# Designing a minibinder for the Bacillus nucleoid-associated protein BsIDN1_00550

Target sequence: MQKKVLEGTAGGGMVTVKVNGQKEVVDVAINEEVVDPEDIDMLQDLVLAATNDALKKVDELTNETMGQFTKRNEHARFILGGITEDAIS

Starting binder sequence: NNLSPEERETMLLMILIRSLLILLRFIAEQAKKVSEKTANKLVDELVDEMKAFVKKQGIDIKDSQFEILKKTGHDVTSIIFKKQ

Folding the sequences together gives this model.
């Protein structure tokens, strides 16, 4: 898990954010083509999107692991279901 | 209804990144009025304030994360001033 690096991208790959399984950002790469001093809002959107994409992939990997565990263990599924409903409320 | 420790760390990381990008937007708007040295000093000061805030909250984020934020800020300021 700690050695696994997941990559989020945005802008067709112009911005890349790499995170590890502990949700630590280990690299941010920005192509200068998307850095326009007259339009930094675009860069902001792309960096946030790439960061969200990377973090979502970490969450999806974690959830897939727990999902497999939940299918094999009714007790674990009950606990996870309770957490999800609290978050919605 | 409580967020997991991992979820809280994710939300905090997003807040820190958003804060840095807001400063970079301000730097880009003022790029004709400030030097790159001043802009990088502002980046360093913001990141140091983030680190102090995180420590005050008792949240364990590695120093390496704050160094990545500084590097990212410096990389973007360098590009802004290069294109000016």
């Amino acid at each position: 898990m700690q050695k696994k690096v997941l990559e989020g991208t945005a802008g067709g790959g112009m911005v890349t954010v790499k995170v590890n399984g502990q949700k630590e950002v280990v690299d941010v790469a920005i192509n200068e083509e998307v850095v326009d001093p007259e339009d930094i809002d675009m860069l902001q959107d792309l960096v946030l999107a790439a960061t969200n994409d990377a973090l979502k992939k970490v969450d999806e990997l974690t959830n897939e692991t727990m999902g497999q565990f939940t299918k094999r263990n009714e007790h674990a599924r009950f606990i996870l279901g309770g957490i999800t409903e609290d978050a919605i409320s | 209804n409580n967020l997991s420790p991992e979820e809280r760390e994710t939300m905090l990381l997003m807040i820190l990144i958003r804060s840095l990008l807001i400063l970079l937007r301000f730097i880009a708007e003022q790029a004709k009025k400030v030097s790159e040295k001043t802009a990088n000093k502002l980046v360093d000061e913001l990141v140091d304030e983030m680190k102090a805030f995180v420590k005050k909250q008792g949240i364990d984020i590695k120093d390496s994360q704050f160094e990545i934020l500084k590097k990212t800020g410096h990389d973007v300021t360098s590009i802004i001033f290069k294109k000016q």

All structures and binding effects here are computed predictions and should not be taken as experimental findings.

## Round 1

Following F53→M + H74→K in the binder, how does predicted binding compare with the starting design's?

Result: It is better, and this becomes the current lead. The start has no reliable placement on the target, whereas the variant does. Neither M53 (helix 2) nor K74 (helix 3) makes lasting target contact, so the benefit may be indirect.

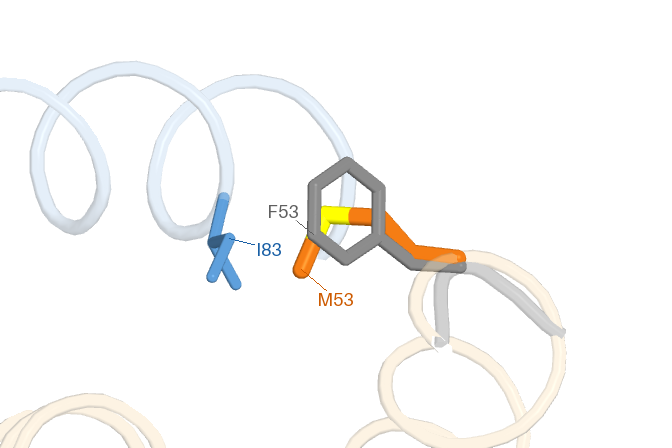
F53→M near target I83, with the old binder overlaid on the new pose; old side chains are gray, new ones orange and target residues blue. These views use one predicted model apiece and draw its polar contacts as dashes; the discussion ignores those that don't recur across predictions.

## Round 2

Is K62→R deleterious to predicted binding?

Result: Yes, and it is dropped. K62, in a binder loop, forms a salt bridge with target E24. Arginine keeps the charge, yet the model can no longer place the binder, so its broader tip may fit poorly.

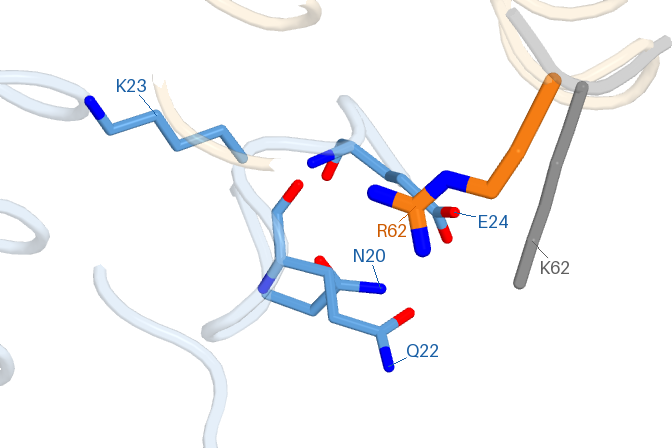
K62→R overlaid on the earlier pose, beside target Q22, K23 and E24.

## Round 3

Does the I68→W variant retain less predicted affinity than the current lead?

Result: Yes, so isoleucine stays. From helix 3, I68 rests against target strand residues V25 and V26. Tryptophan leaves the docking uncertain, probably because its rings are too bulky here.

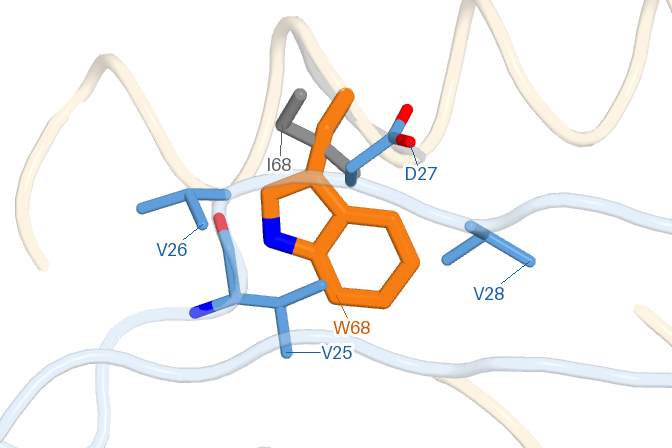
I68→W overlaid on the earlier pose, beside target V25 through V28.

## Round 4

After L24→I, how does predicted binding compare with the current lead's?

Result: It is much worse, and leucine stays. L24, in helix 1, only grazes target I40, which hardly explains why no dependable binding mode remains. Isoleucine branches nearer the backbone and may disturb helix packing.

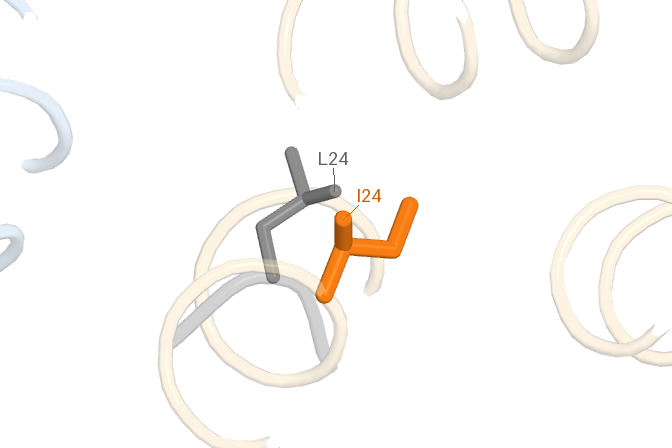
L24→I overlaid on the earlier pose, with no target residue close enough to draw.

## Round 5

Is I22→H + V54→A + K62→M expected to harm binding?

Result: No, it is predicted to help, and all three are kept. M62 still lies against target E24, without the salt bridge. In helix 1, H22 gives up a faint touch on target Q44 and M14 leaves target N52, while position 54 in helix 2 stays off the interface. These contacts do not explain the gain, and no single change can claim it.

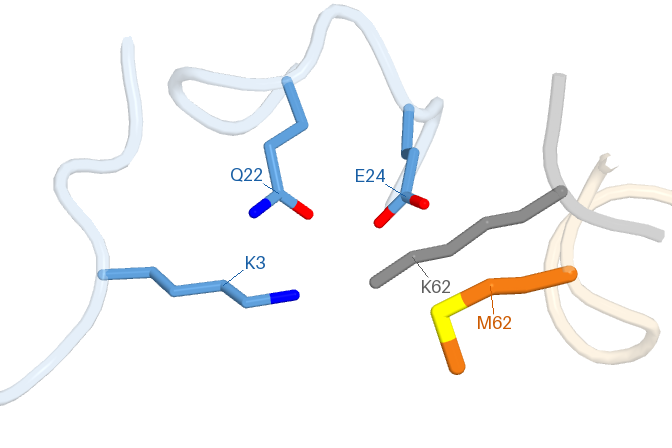
K62→M with target K3, Q22 and E24.

## Round 6

Does E6→R + K83→Q leave less predicted affinity than the current lead has?

Result: Yes, far less, and both are dropped. The variant has no trustworthy placement. E6, in helix 1, pairs with target K23, which arginine would likely repel. K83, in helix 3, hydrogen-bonds to the backbone of target E32 and V35, which shorter, neutral glutamine may do less well. Either change could be responsible.

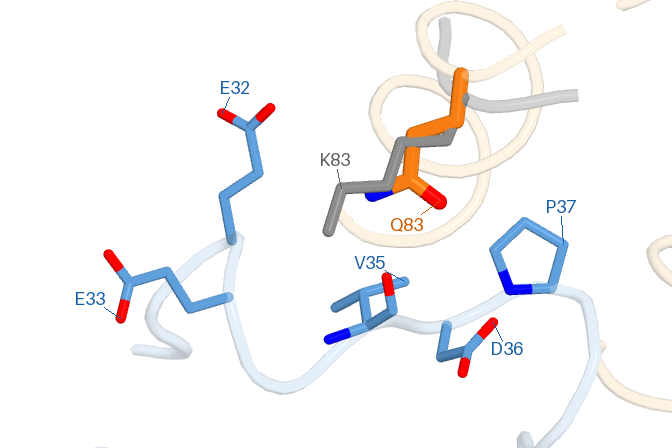
K83→Q overlaid on the earlier pose, near target E32, V35 and P37.

## Round 7

With Q57→E, how does predicted binding compare with the current lead's?

Result: It is comparable, and the lead stands. Neither side chain at this helix 2 position engages the target consistently, which probably explains why the added charge matters little.

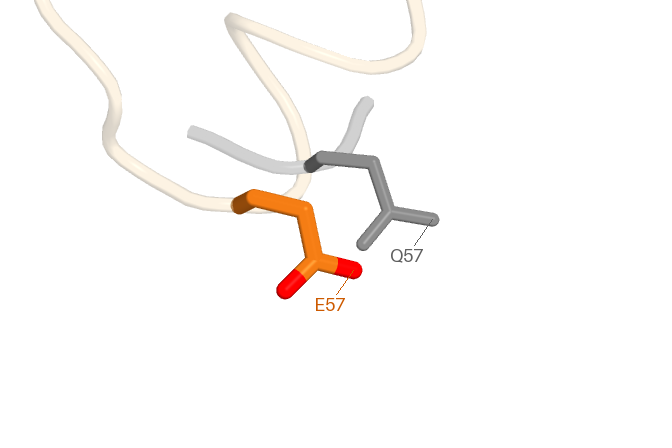
Q57→E, with no target residue near enough to show.

## Round 8

Is A28→L + M62→P + I68→F deleterious to predicted binding?

Result: Yes, severely, and none is kept. The model finds no convincing arrangement. Binder A28, in helix 1, fits against target P37 and I40, and I68 against target V25 and V26, so larger residues may crowd both sites. Proline could also distort the loop facing target E24.

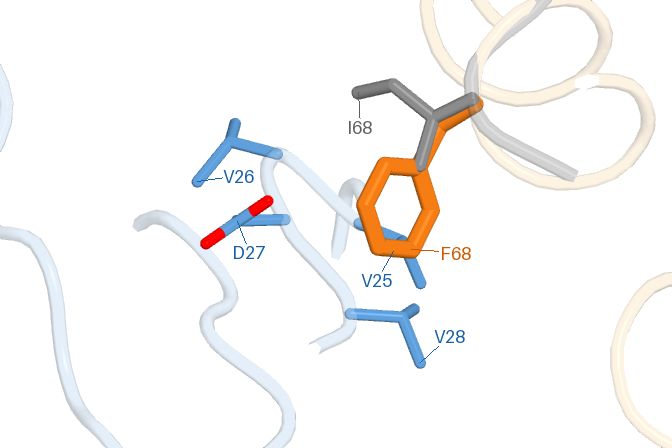
I68→F overlaid on the earlier pose, beside target V25 through V28.

## Round 9

Does the Q65→L variant retain less predicted affinity than the current lead?

Result: No, it holds more and takes the lead. Q65, in helix 3, touches target E24 and hydrogen-bonds to the backbone of target V25. Leucine instead nestles against V25, suggesting that nonpolar contact is worth more here. Binder I68 also reaches target V28 and M14 regains target N52, though L21 and A28 lose target V47 and I40, respectively.

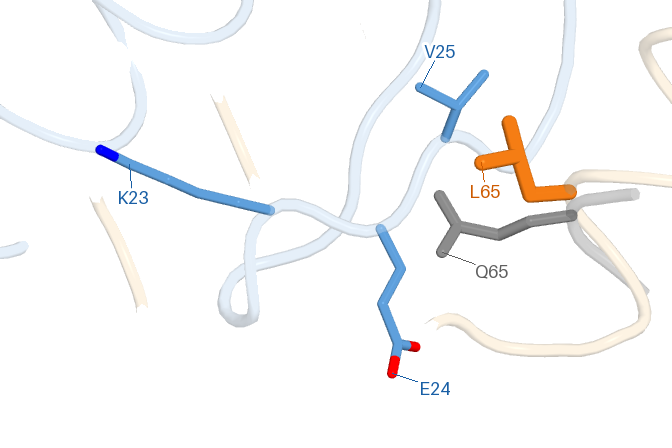
Q65→L with target K23, E24 and V25.

## Round 10

Following M14→R + I68→F, how does predicted binding compare with the current lead's?

Result: It is far worse, with no settled docking, and both are discarded. Arginine adds charge where M14 meets target T51 and N52, and phenylalanine adds bulk against the target's valines. Every aromatic variant at 68 has lost, although phenylalanine's own effect is not isolated.

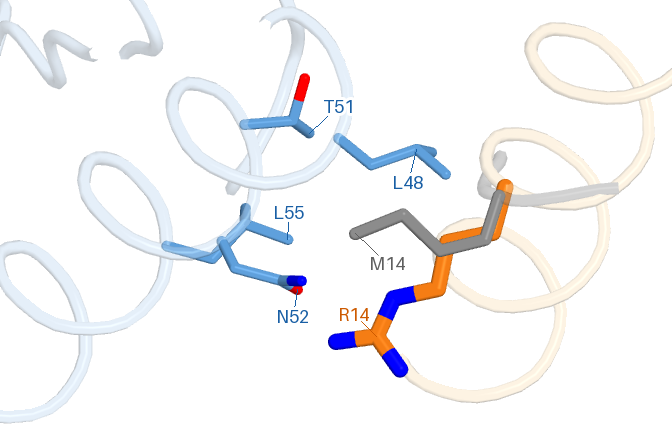
M14→R overlaid on the earlier pose, near target L48, T51, N52 and L55.

## Round 11

Is M14→I + R18→E + L24→N expected to harm binding?

Result: Yes, greatly, so the lead stands. The binder repositions: residue 14 leaves target T51 and N52 for R72, N73 and A76, and residue 18 leaves target L48 for L80. Polar N24 meets the target's nonpolar L43. Together, these helix 1 changes seem to spoil its fit along the target helix.

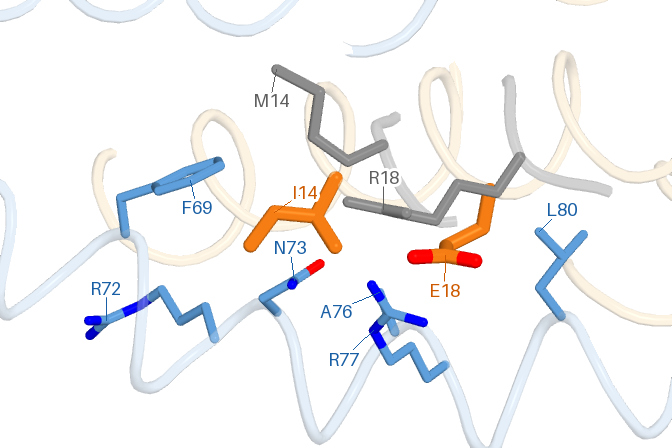
M14→I + R18→E near target R72, N73, A76 and L80, with the old binder overlaid on the new pose.

## Round 12

Does the K71→R variant retain less predicted affinity than the current lead?

Result: No, it holds more and becomes the lead. K71, in helix 3, has no lasting partner, but arginine forms a salt bridge with target D27, plausibly through its longer reach. The binder also resettles: E9 meets target Q22 and K23, and T10 hydrogen-bonds to K23, while L13 leaves target V25 and M14 leaves target T51 and N52.

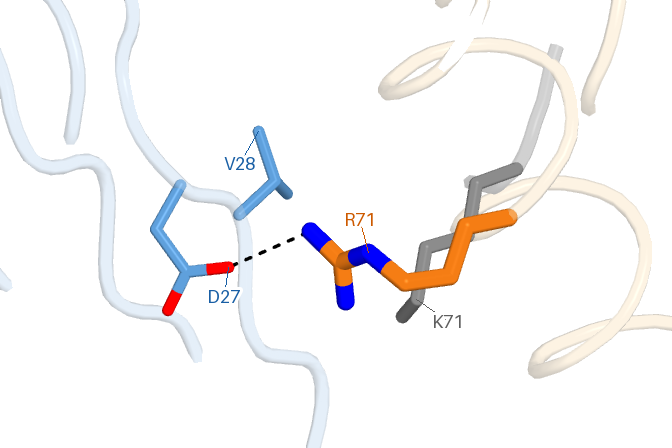
K71→R with target D27 and V28.

## Round 13

After M62→S, how does predicted binding compare with the current lead's?

Result: It is much worse, and methionine stays. Serine loses a light touch on target E24, and the binder moves, pulling E9 and T10 off target Q22 and K23. So slight a contact hardly explains this, but a long, unbranched side chain may support the loop.

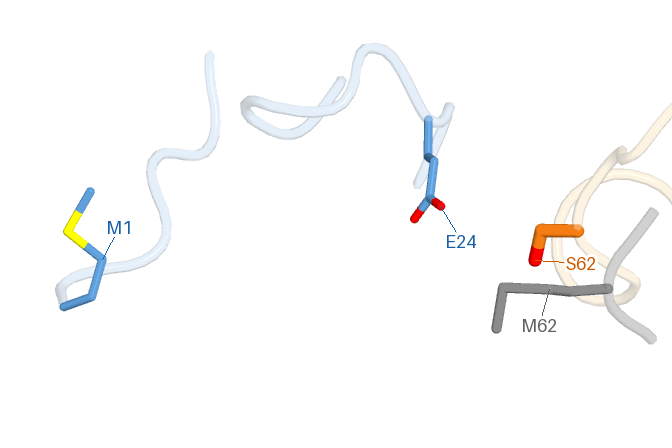
M62→S with target M1 and E24.

## Round 14

Is L24→A deleterious to predicted binding?

Result: Yes, strongly, and it is dropped. Binder L24 now sits against target L43, whereas alanine only skims L43 and I40. The binder slips, and L21 loses target L48. Since isoleucine also fares badly, leucine's shape probably matters along with its size.

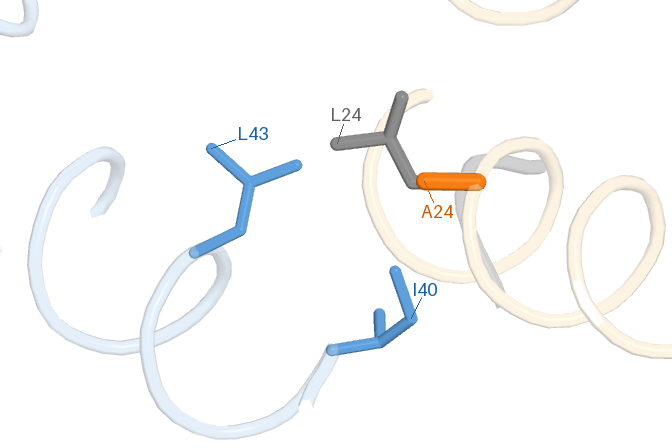
L24→A near target I40 and L43, with the old binder overlaid on the new pose.

## Round 15

Does the D75→K variant retain less predicted affinity than the current lead?

Result: Yes, far less, so aspartate stays. D75, in helix 3, has no regular target partner, and lysine merely brushes target I30. The binder moves and loses its E9 and T10 contacts, for reasons the local contacts do not reveal.

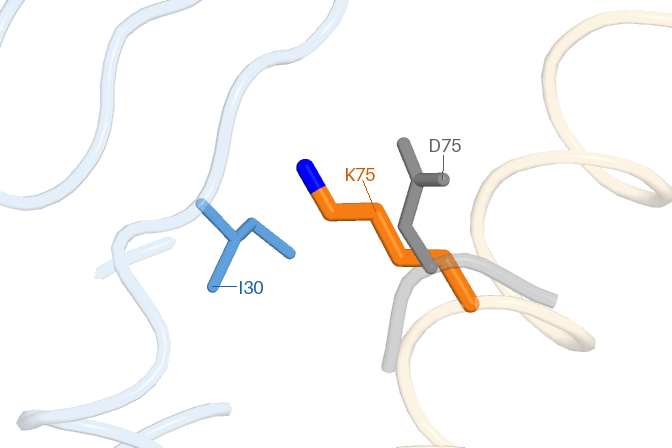
D75→K with target I30.

## Round 16

Following Q57→E + L65→Q, how does predicted binding compare with the current lead's?

Result: It is much worse, and neither is kept. Q65 recovers its hydrogen bond to the backbone of target V25, but leucine's nonpolar contact goes, and binder E9 and T10 disengage. E57 remains off the interface and made little difference earlier, so position 65 is the likelier cause.

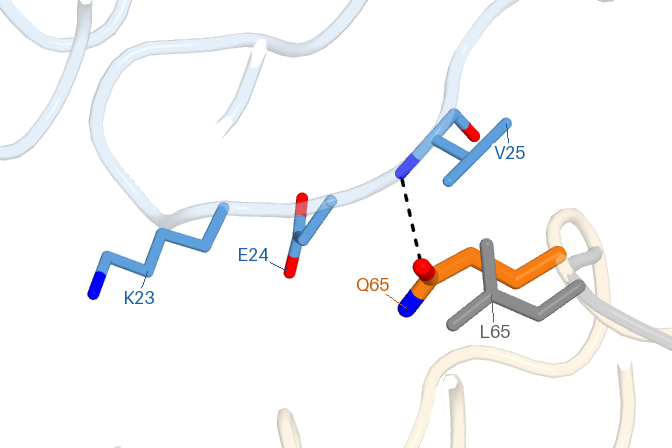
L65→Q near target K23, E24 and V25, with the old binder overlaid on the new pose.

## Round 17

Is I17→L + V76→P + I79→N expected to harm binding?

Result: Yes, badly, and all are discarded. No credible complex emerges. Leucine reshapes helix 1's contact with target T51. Proline may kink helix 3 near target I30 and V35, and asparagine removes a nonpolar contact with target E32 and V35. Their effects cannot be separated.

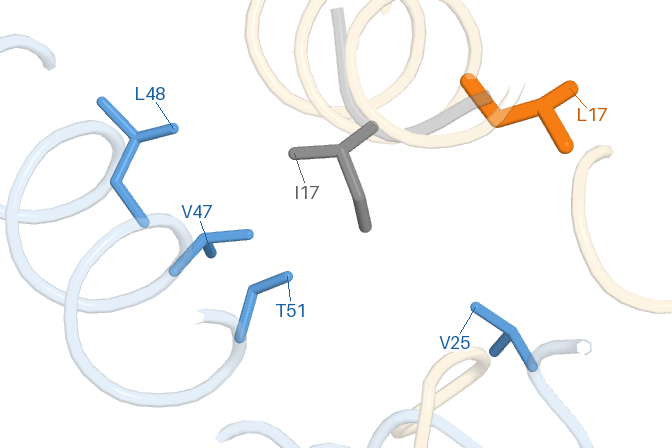
I17→L overlaid on the earlier pose, near target V25, V47, L48 and T51.

## Round 18

Does the K32→E variant retain less predicted affinity than the current lead?

Result: Yes, far less, and lysine stays. Binder K32, in helix 1, lightly touches target E38. Glutamate loses that contact and may be repelled by this acidic loop. The binder repositions, and E9 and T10 again let go.

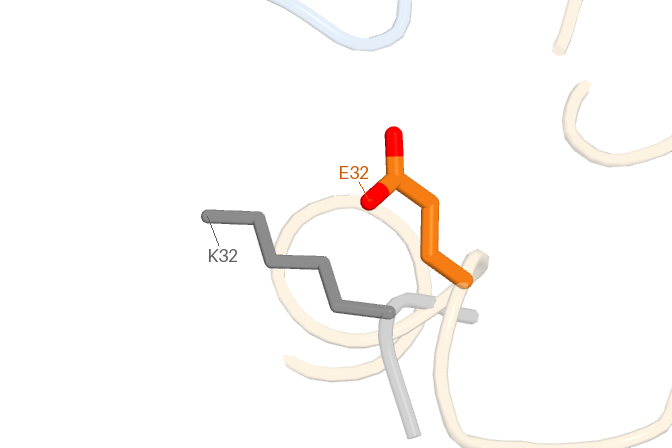
K32→E, with the old binder overlaid on the new pose and no target residue close enough to draw.

## What the target wants from a binder

The best design comes from round 12 and carries I22→H + F53→M + V54→A + K62→M + Q65→L + K71→R + H74→K. It is predicted to bind far better than the start, with a confidently modelled interface.

Final binder sequence: NNLSPEERETMLLMILIRSLLHLLRFIAEQAKKVSEKTANKLVDELVDEMKAMAKKQGIDIMDSLFEILKRTGKDVTSIIFKKQ

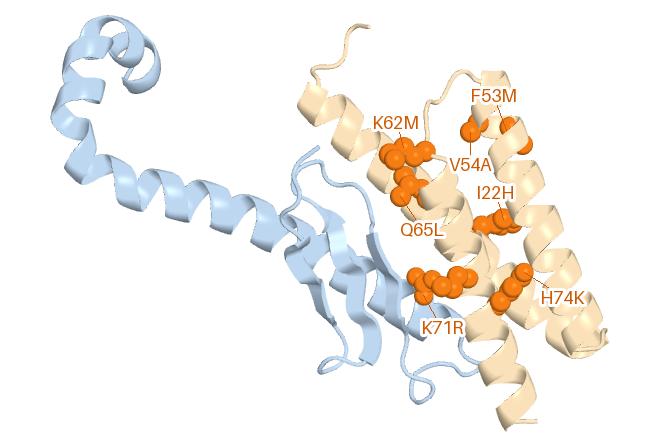
The final complex, with the target pale blue, the binder pale orange and side chains that differ from the start as orange spheres.

The predictions favor a nonpolar core supplied by binder helices 1 and 3. L13, I17, L21, L24 and A28 cover the target's helical face and adjoining loop, from T51 to P37. L16, L20, L65, I68 and T72 cover target V25, V26 and V28, while I79 and I80 meet target V35. The evidence is clearest for leucine at 24 and 65 and for isoleucine over tryptophan at 68.

Around that core, the models favor complementary polar groups. Binder E6, E9 and T10 meet target K23, while binder R25, R71 and K82 pair with target D41, D27 and E32, respectively. Binder K83 hydrogen-bonds to the backbone of the target's E32–V35 loop.

The predictions argue against aromatic bulk at 68, reshaping or shrinking L24, arginine or serine at 62, and charge reversal at 32 or 75. Prolines and larger residues at 28 are also suspect, though they appear only alongside other changes.